The starting design was a 63-residue, three-helix minibinder set against a nitrogen fixation protein from Alphaproteobacteria.

Target sequence: MSNQKTCPSTTGDTATAEIIGVIGTDGLVRNIPTPIPLTDEMRESVGPRPERIFRLAGPCMEGRCANWQNKACALIDRMREQAERLQLATDAADKLPRCAIRPTCVWWRQRGPEACQICPQVAYNPS

Starting design: SDIAKMIQKILNVLENWDKMMENGPGFKRFKKIFGSDDETKEEIIKKFKKLKKLLKKKLLAQA

Co-folded model of the target and the binder:
């Protein structure tokens, strides 16, 4: 059986999206360790861009996704490079945040703990 | 119960947004995340309160 890879940064266009975090006042994603379905009622309440408020997870679309290159998600690599260029890397914290989807997360599978250190900064944030 | 704990965590984060909306600089930051180009302050606040009410309703349903 092939396990579906999970995208940790999907949008409200994904019908099966689940909430795995919420955006704090500092613009960083706060993880919740258990996914909560993004219901139609929530979508109506939050409007057309629920990913502005929630970190959403859904199936990784792989080759159907514009970010999929060379059999991997290129988004996490581009965000790693941006973090380095802007000197946003932290002194390494040995403690990983709790995460609802880590075993199947495509970023975790590609980059391991490094992805999780960057992940809170990879949010839909119009700054 | 586990789901209730997660909804409460979300509500706690959203409560910090309430405090932030009480002042001008805080509202500008809030609008960058929740607002759209054509929404008024009142529309944005109404939308946010509706979301919190929905989550509180779901929290009670977990009892």
């Amino acid at each position: 059986m092939s396990n579906q890879k999970t995208c940790p940064s999907t949008t409200g266009d994904t019908a099966t999206a689940e909430i795995i975090g919420v955006i704090g006042t500092d613009g960083l994603v706060r993880n919740i360790p258990t996914p909560i379905p993004l219901t139609d009622e929530m979508r109506e309440s939050v409007g057309p861009r629920p990913e502005r408020i929630f970190r959403l997870a859904g199936p990784c679309m792989e080759g159907r996704c514009a970010n999929w290159q060379n059999k991997a998600c290129a988004l996490i690599d581009r965000m790693r490079e941006q973090a380095e260029r802007l000197q946003l890397a932290t002194d390494a914290a040995d403690k990983l945040p709790r995460c609802a989807i880590r075993p199947t997360c495509v970023w975790w599978r590609q980059r391991g703990p490094e992805a999780c250190q960057i992940c809170p900064q990879v949010a839909y944030n119009p700054s | 119960s586990d789901i209730a704990k997660m909804i409460q965590k979300i509500l706690n984060v959203l409560e910090n947004w309430d405090k932030m909306m009480e002042n001008g600089p805080g509202f500008k930051r809030f609008k960058k995340i929740f607002g759209s180009d054509d929404e008024t302050k009142e529309e944005i606040i109404k939308k946010f309160k509706k979301l919190k009410k929905l989550l509180k309703k779901k929290l009670l349903a977990q009892a």

On helix 1, binder Met6, Ile10 and Val13 covered target Ile32, Pro33, Ile36 and Val22, while Trp17 hydrogen-bonded to the backbone of target Ile23. Helix 2 offered Arg29 to the backbone of target Thr25 and Asp26, and Phe34 to target Ile53. On helix 3, Leu51, Leu54 and Lys58 lay against the target's Glu41–Ser45 helix, with Leu51 also reaching target Ile53 and Phe54. All structures and binding verdicts here come from prediction, not measurement.

## Trial 1

Met6Tyr, Ile10Phe, Gly35Tyr and Leu51His were strongly disfavored by the calculation. The variant could not be placed reliably. Binder Met6 and Ile10 had shared target Ile32, where two rings may have been too bulky, and histidine brought polarity to a largely hydrophobic site.

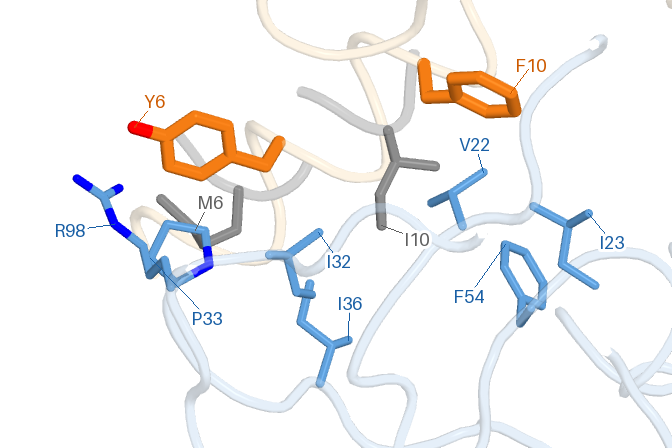
Ile10Phe and Met6Tyr near target Val22, Ile32 and Pro33, with old side chains gray, new ones orange and target residues blue. Only one of the repeated predictions is pictured each time, with dashes for its possible hydrogen bonds; some don't hold up in repeat predictions, and the text doesn't count them.

## Trial 2

The calculation strongly disfavored Ile7Leu, Val13Trp, Leu14Arg and Met20Ile. No dependable pose emerged. Binder Val13 had rested on target Val22 and Leu14 had grazed it, so a large ring and a charge plausibly suited that nonpolar spot poorly.

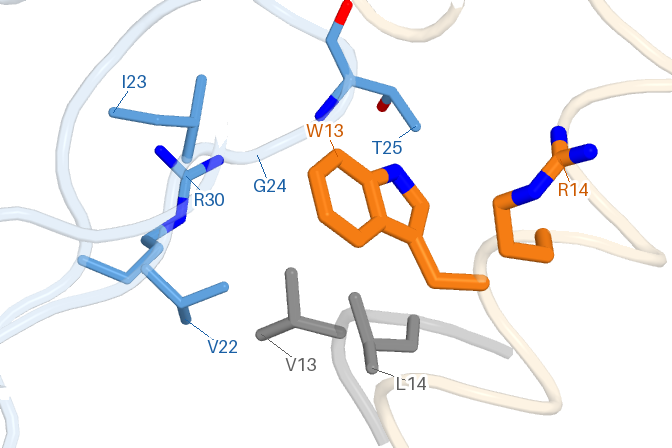
Val13Trp and Leu14Arg, overlaid on the earlier pose, near target Val22 and Arg30.

## Trial 3

Val13Arg, Asn16Gln, Gly35Gln and Leu51Tyr were also heavily disfavored, leaving the binding mode uncertain. Binder Leu51 had fitted among target Ser45, Ile53 and Phe54, where tyrosine may have lacked room. Arginine at 13 again put charge near target Val22.

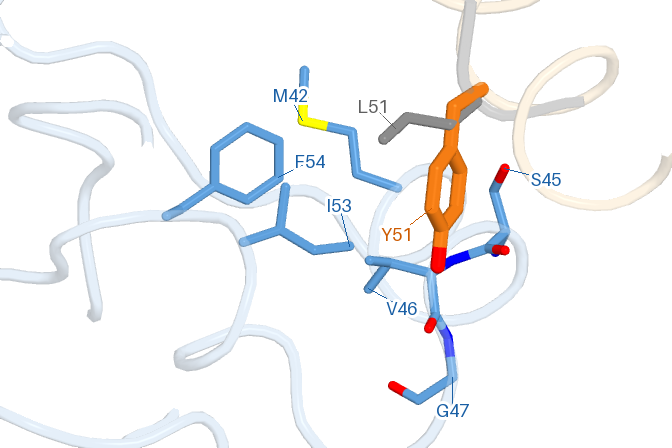
Leu51Tyr, overlaid on the earlier pose, near target Ser45, Ile53 and Phe54.

## Trial 4

Asn16Phe with Leu55Glu was disfavored by a wide margin. The pose became unreliable, although the original residues had only brushed target Thr25 and Met42, respectively. A carboxylate beside the target's methionine was one possible cost.

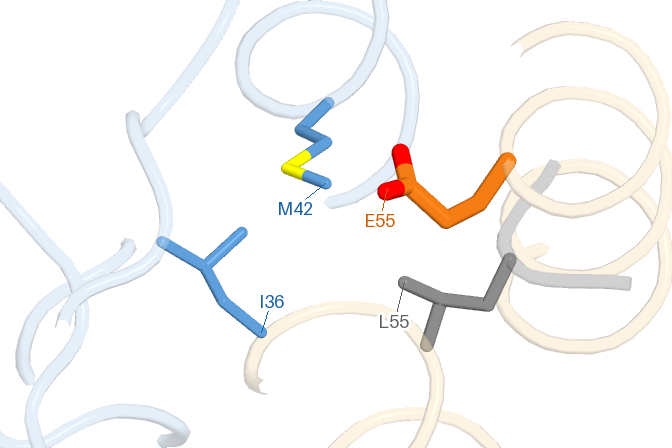
Leu55Glu, overlaid on the earlier pose, near target Ile36 and Met42.

## Trial 5

The calculation favored Ile3Thr, Lys49Arg, Lys50Arg and Leu55Met, and this variant became the working design. Binder Arg50 and Met55 settled against target Ser45 and Met42, which their predecessors had only skimmed, perhaps through longer reach. Thr3 grazed target Thr34, Arg49 made no lasting contact, and the unchanged Lys9 gained target Ile32.

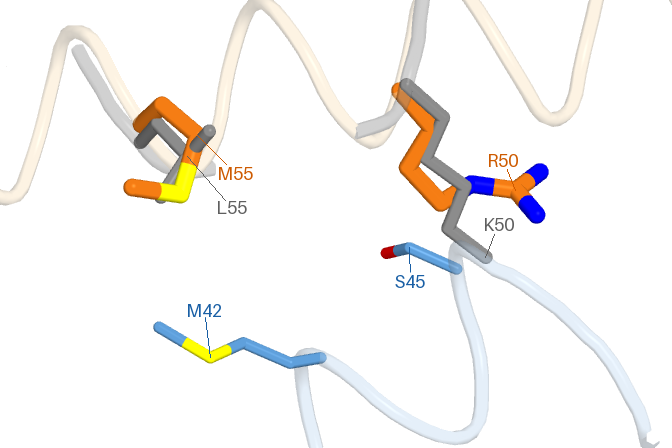
Leu55Met and Lys50Arg with target Met42 and Ser45.

## Trial 6

Lys9Tyr, Ile10Leu, Val13Ala and Lys47Gln were strongly disfavored. No trustworthy complex formed in the model. The first three edits reshaped the helix 1 face covering target Ile32 and Val22, and alanine probably left less surface to bury.

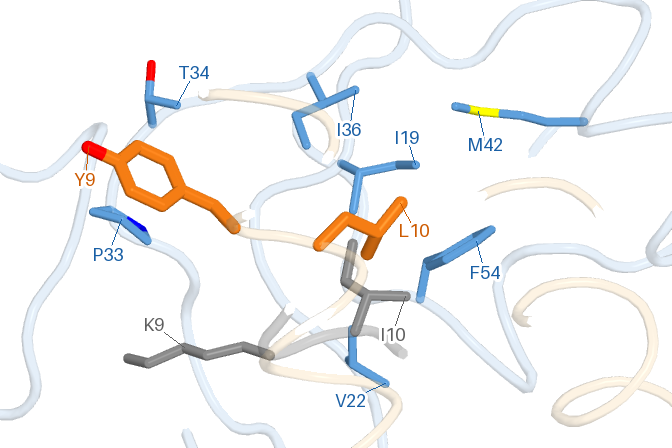
Ile10Leu and Lys9Tyr near target Val22, Pro33 and Ile36.

## Trial 7

Trp17Val, Phe30Met, Phe34Leu and Leu51Ile were sharply disfavored by the calculation. Placement was uncertain. Three aromatic rings went at once, and valine could not replace the hydrogen bond from binder Trp17 to target Ile23.

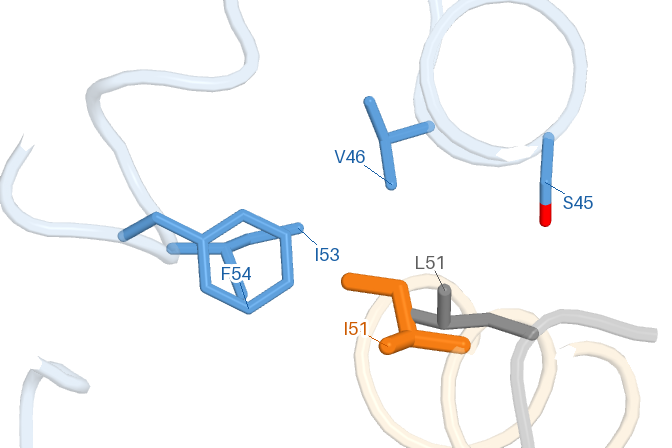
Leu51Ile among target Ser45, Val46, Ile53 and Phe54.

## Trial 8

Met20Ser with Leu51Ile was strongly favored, and both edits were carried forward. Binder Ile51 kept target Ser45, Val46 and Phe54 and added Met42, while Ser20 loosened the contact with target Thr25. The binder shifted, letting Thr3 meet target Pro33 and hydrogen-bond to Arg98, though Lys9, Ile33 and Met55 each lost a contact. Either edit could have driven the gain, but isoleucine alone evidently did not explain trial 7.

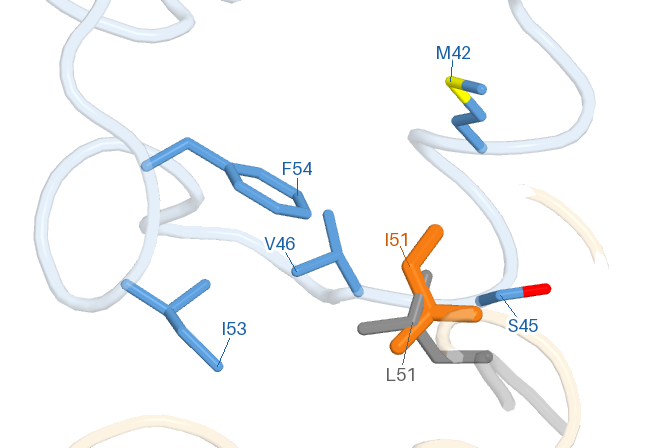
Leu51Ile with target Met42, Ser45, Val46 and Phe54.

## Trial 9

The calculation strongly disfavored Ile7Lys, Leu14Ile, Phe30Asn and Lys58Ser. Binder Lys7 lost target Pro33, Asn30 lost a light touch on target Ile53, and Ser58 only skimmed target Ile36 and Met42, which lysine had covered. The pose moved and the bond to target Arg98 disappeared. New contacts from Ile10 and Trp17 apparently could not compensate.

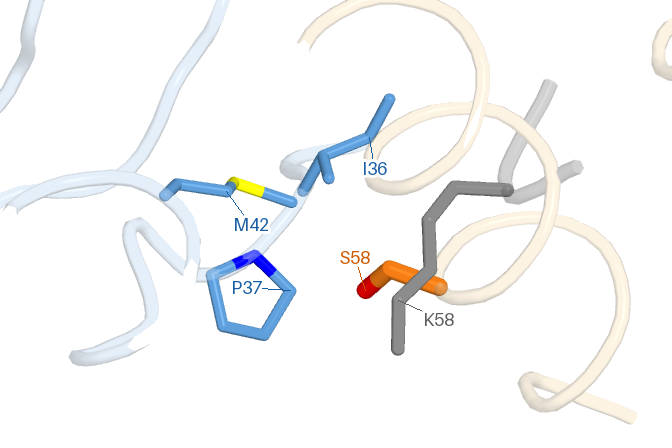
Lys58Ser near target Ile36, Pro37 and Met42.

## Trial 10

Lys32Asp and Phe34Leu were disfavored. Binder residue 32 kept its backbone hydrogen bond to target Arg52, but the smaller Leu34 held only target Val46, giving up Ile53. Although Phe30 took up that contact, Ile51 and Lys58 lost target Met42, suggesting looser packing overall.

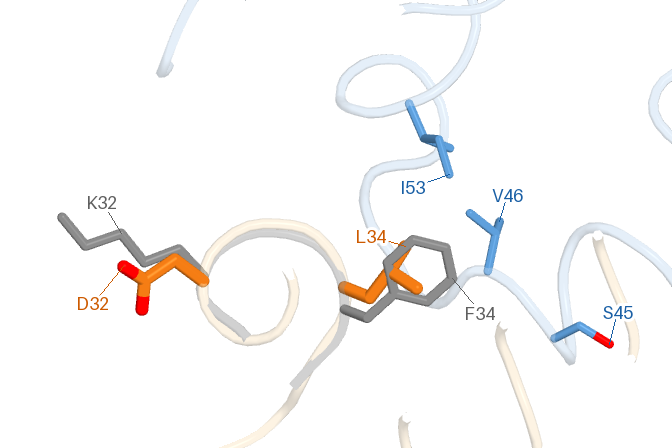
Phe34Leu and Lys32Asp near target Val46 and Ile53.

## Trial 11

Lys9Glu, Lys32Asp, Phe34Leu and Asp38Lys were favored by the calculation, giving a new working design. Binder Glu9 formed a salt bridge with target Arg30, where lysine had placed like charges together. The Asp32 backbone bonded to target Arg49 instead of Arg52, and Trp17 gained target Ile53. Comparison with trial 10 credited Lys9Glu and Asp38Lys jointly; since Lys38 made no stable contact, the salt bridge seemed the likelier cause.

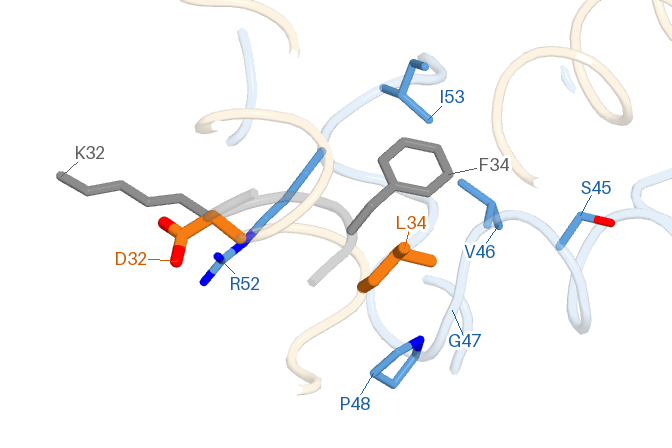
Phe34Leu and Lys32Asp near target Val46, Arg52 and Ile53.

## Trial 12

Trp17Ala with Met55Leu was heavily disfavored. The model found no convincing arrangement. Alanine removed the hydrogen bond to target Ile23 and the ring spanning target Gly24, Thr25 and Ile53. Leucine may also have fitted target Ile19, Ile36 and Phe54 less well than flexible methionine.

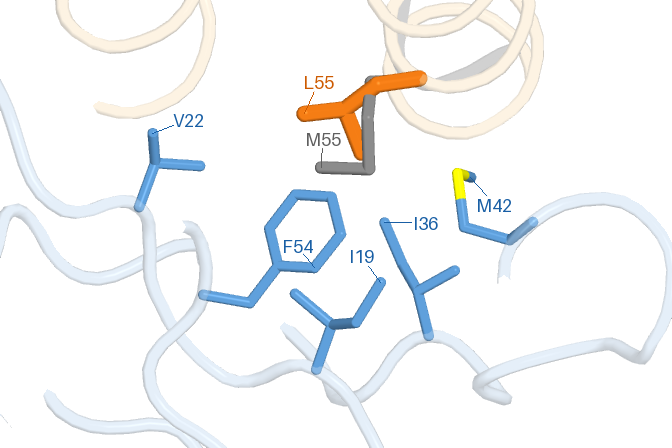
Met55Leu near target Ile19, Ile36 and Phe54.

## Trial 13

The calculation strongly disfavored Leu34Lys, Gly35Val, Phe48Asp and Arg50Glu. The pose was unresolved. Charges replaced the binder's hydrophobic cover over target Val46 and Ile53, and glutamate at 50 would be expected to repel target Glu41, formerly its salt-bridge partner.

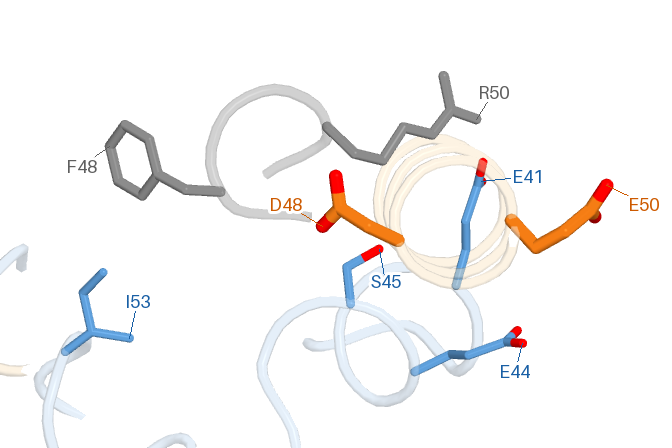
Phe48Asp and Arg50Glu, overlaid on the earlier pose, near target Glu41 and Ile53.

## Trial 14

Ile10Thr, Trp17Ile, Phe30Met and Arg50Lys were disfavored. Binder Thr10 gained a hydrogen bond to the backbone of target Asn31 but lost target Arg30. Ile17 made only glancing contacts, Met30 lost target Val46, and Lys50 touched target Glu41 without a salt bridge. These losses probably outweighed the new bond.

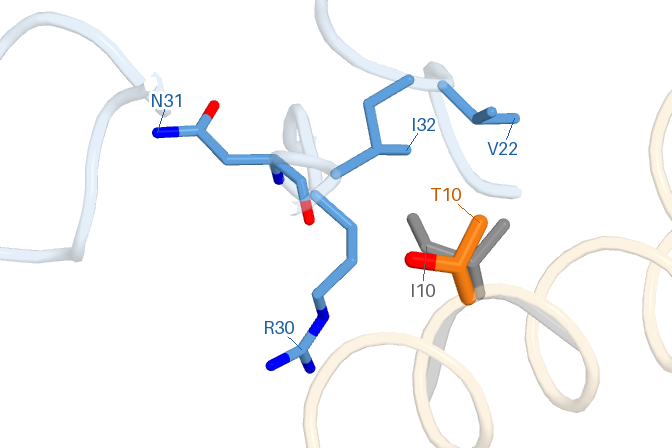
Ile10Thr with target Val22, Arg30, Asn31 and Ile32.

## Trial 15

Trp17Thr and Gly35Gln were likewise disfavored. Binder Thr17 retained only target Thr25, and Gln35 merely brushed target Pro48, Arg49 and Arg52. Arg29 switched from the backbone of target Thr25 to those of Ile23 and Arg52, apparently without making up for the missing ring.

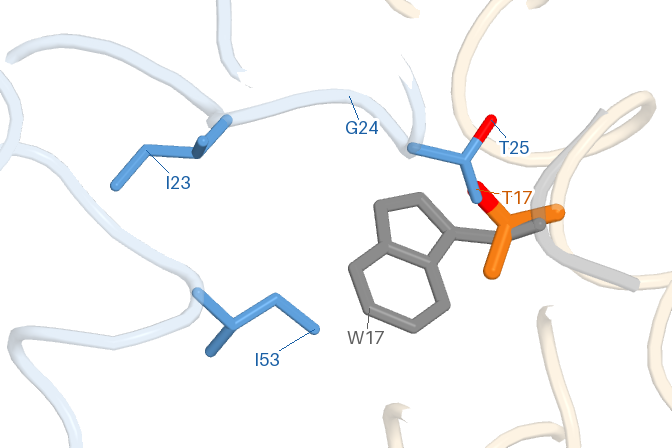
Trp17Thr near target Ile23, Gly24, Thr25 and Ile53.

## Trial 16

Met6Gln, Val13Phe, Leu14Met and Lys47Asn were strongly disfavored by the calculation. No reliable fit was found. Binder Met6 had nestled among target Asn31, Ile32, Pro33 and Arg98, where glutamine may have been too polar, while phenylalanine at 13 could have crowded target Arg30.

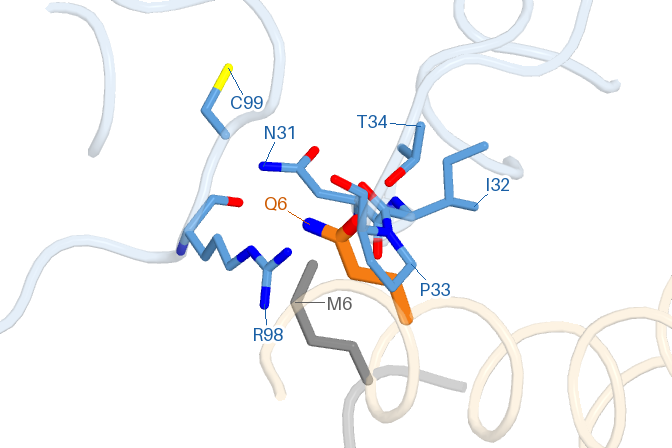
Met6Gln, overlaid on the earlier pose, near target Asn31, Ile32, Pro33 and Arg98.

## Trial 17

The calculation disfavored Glu9Gln with Lys47Tyr by a large margin. The binder's position became uncertain. Glutamine removed the charge paired with target Arg30, consistent with trial 11. However, tyrosine also added bulk beside target Glu44 and Ser45, so the causes could not be separated.

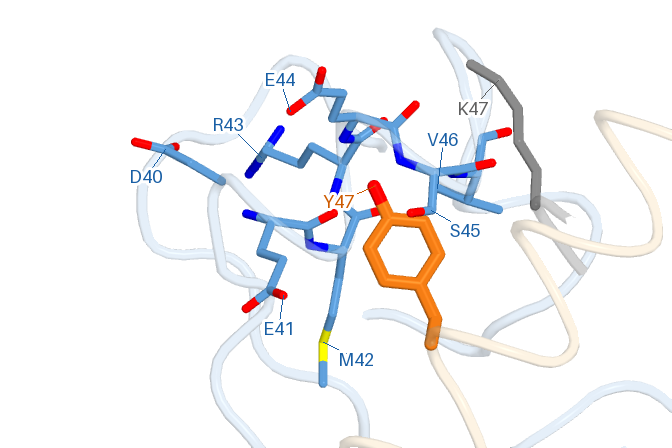
Lys47Tyr, overlaid on the earlier pose, near target Glu44 and Ser45.

## Trial 18

Val13Trp, Trp17Gln, Phe30Trp and Leu59Tyr were strongly disfavored. Binder Trp13 moved from target Arg30 to Val22 and Gly24, Tyr59 added target Pro33, and Asp32 formed a salt bridge with target Arg52. Yet Gln17 only grazed target Thr25, while Glu9, Ile10 and Trp30 lost packing on target Arg30, Val22 and Val46, respectively. The added bulk seemed to displace useful contacts.

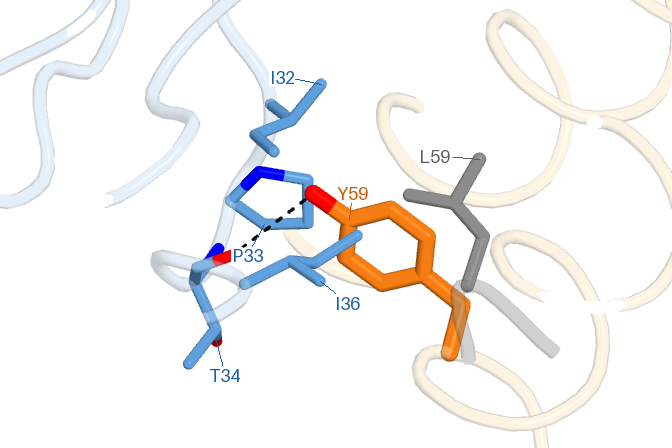
Leu59Tyr with target Ile32, Pro33 and Ile36.

## Trial 19

Arg29Ala with Lys47Pro was heavily disfavored, and no credible pose remained. Alanine could not make binder Arg29's hydrogen bonds to the backbone of target Gly24 and Thr25. Proline may separately have distorted helix 3.

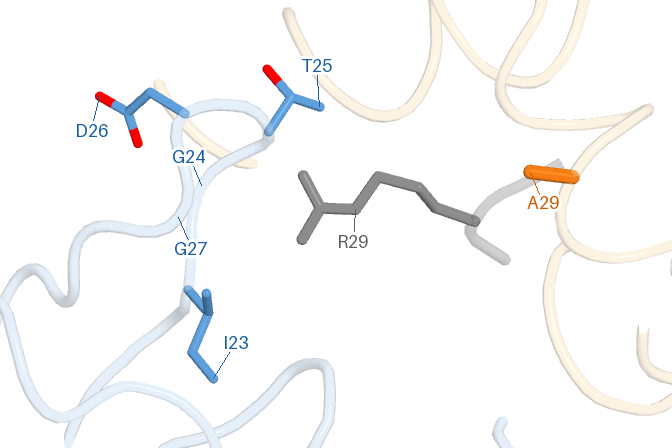
Arg29Ala, overlaid on the earlier pose, near target Gly24, Thr25 and Asp26.

## The final design

The best design came from trial 11 and combined the edits of trials 5, 8 and 11. The calculation strongly favored it over the start and modelled its interface with confidence.

Final sequence: SDTAKMIQEILNVLENWDKSMENGPGFKRFKDILGSDKETKEEIIKKFRRIKKLMKKKLLAQA

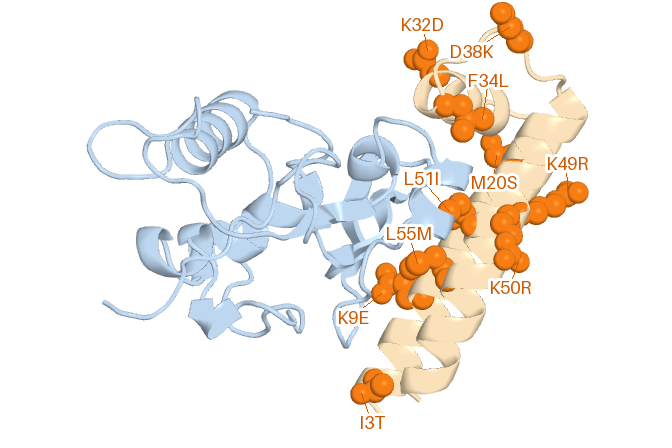
The final complex, with the target pale blue, the binder pale orange and side chains that differ from the start as orange spheres.

## What the target wants

The predictions favored a hydrophobic core of contacts. Binder Met6, Ile7 and Ile10 covered target Val22, Ile32 and Pro33; Phe30, Leu34 and Phe48 covered target Val46 and Ile53; and Ile51, Leu54, Met55 and Leu59 covered target Met42, Phe54 and Ile36. Tryptophan at binder position 17 supplied both a broad ring and a backbone-binding hydrogen bond, and every variant replacing it was disfavored.

Around that core, the predictions favored matched polar groups: an acid at binder position 9 for target Arg30, arginine at 50 for target Glu41, arginine at 29 for the target's Gly24–Thr25 backbone, and threonine at 3 for target Arg98.

They argued against charges on the hydrophobic patches, rings at binder positions 13 or 51, and replacing binder Gly35 or Lys47. Because edits always came in groups, these preferences remained inferences about individual positions.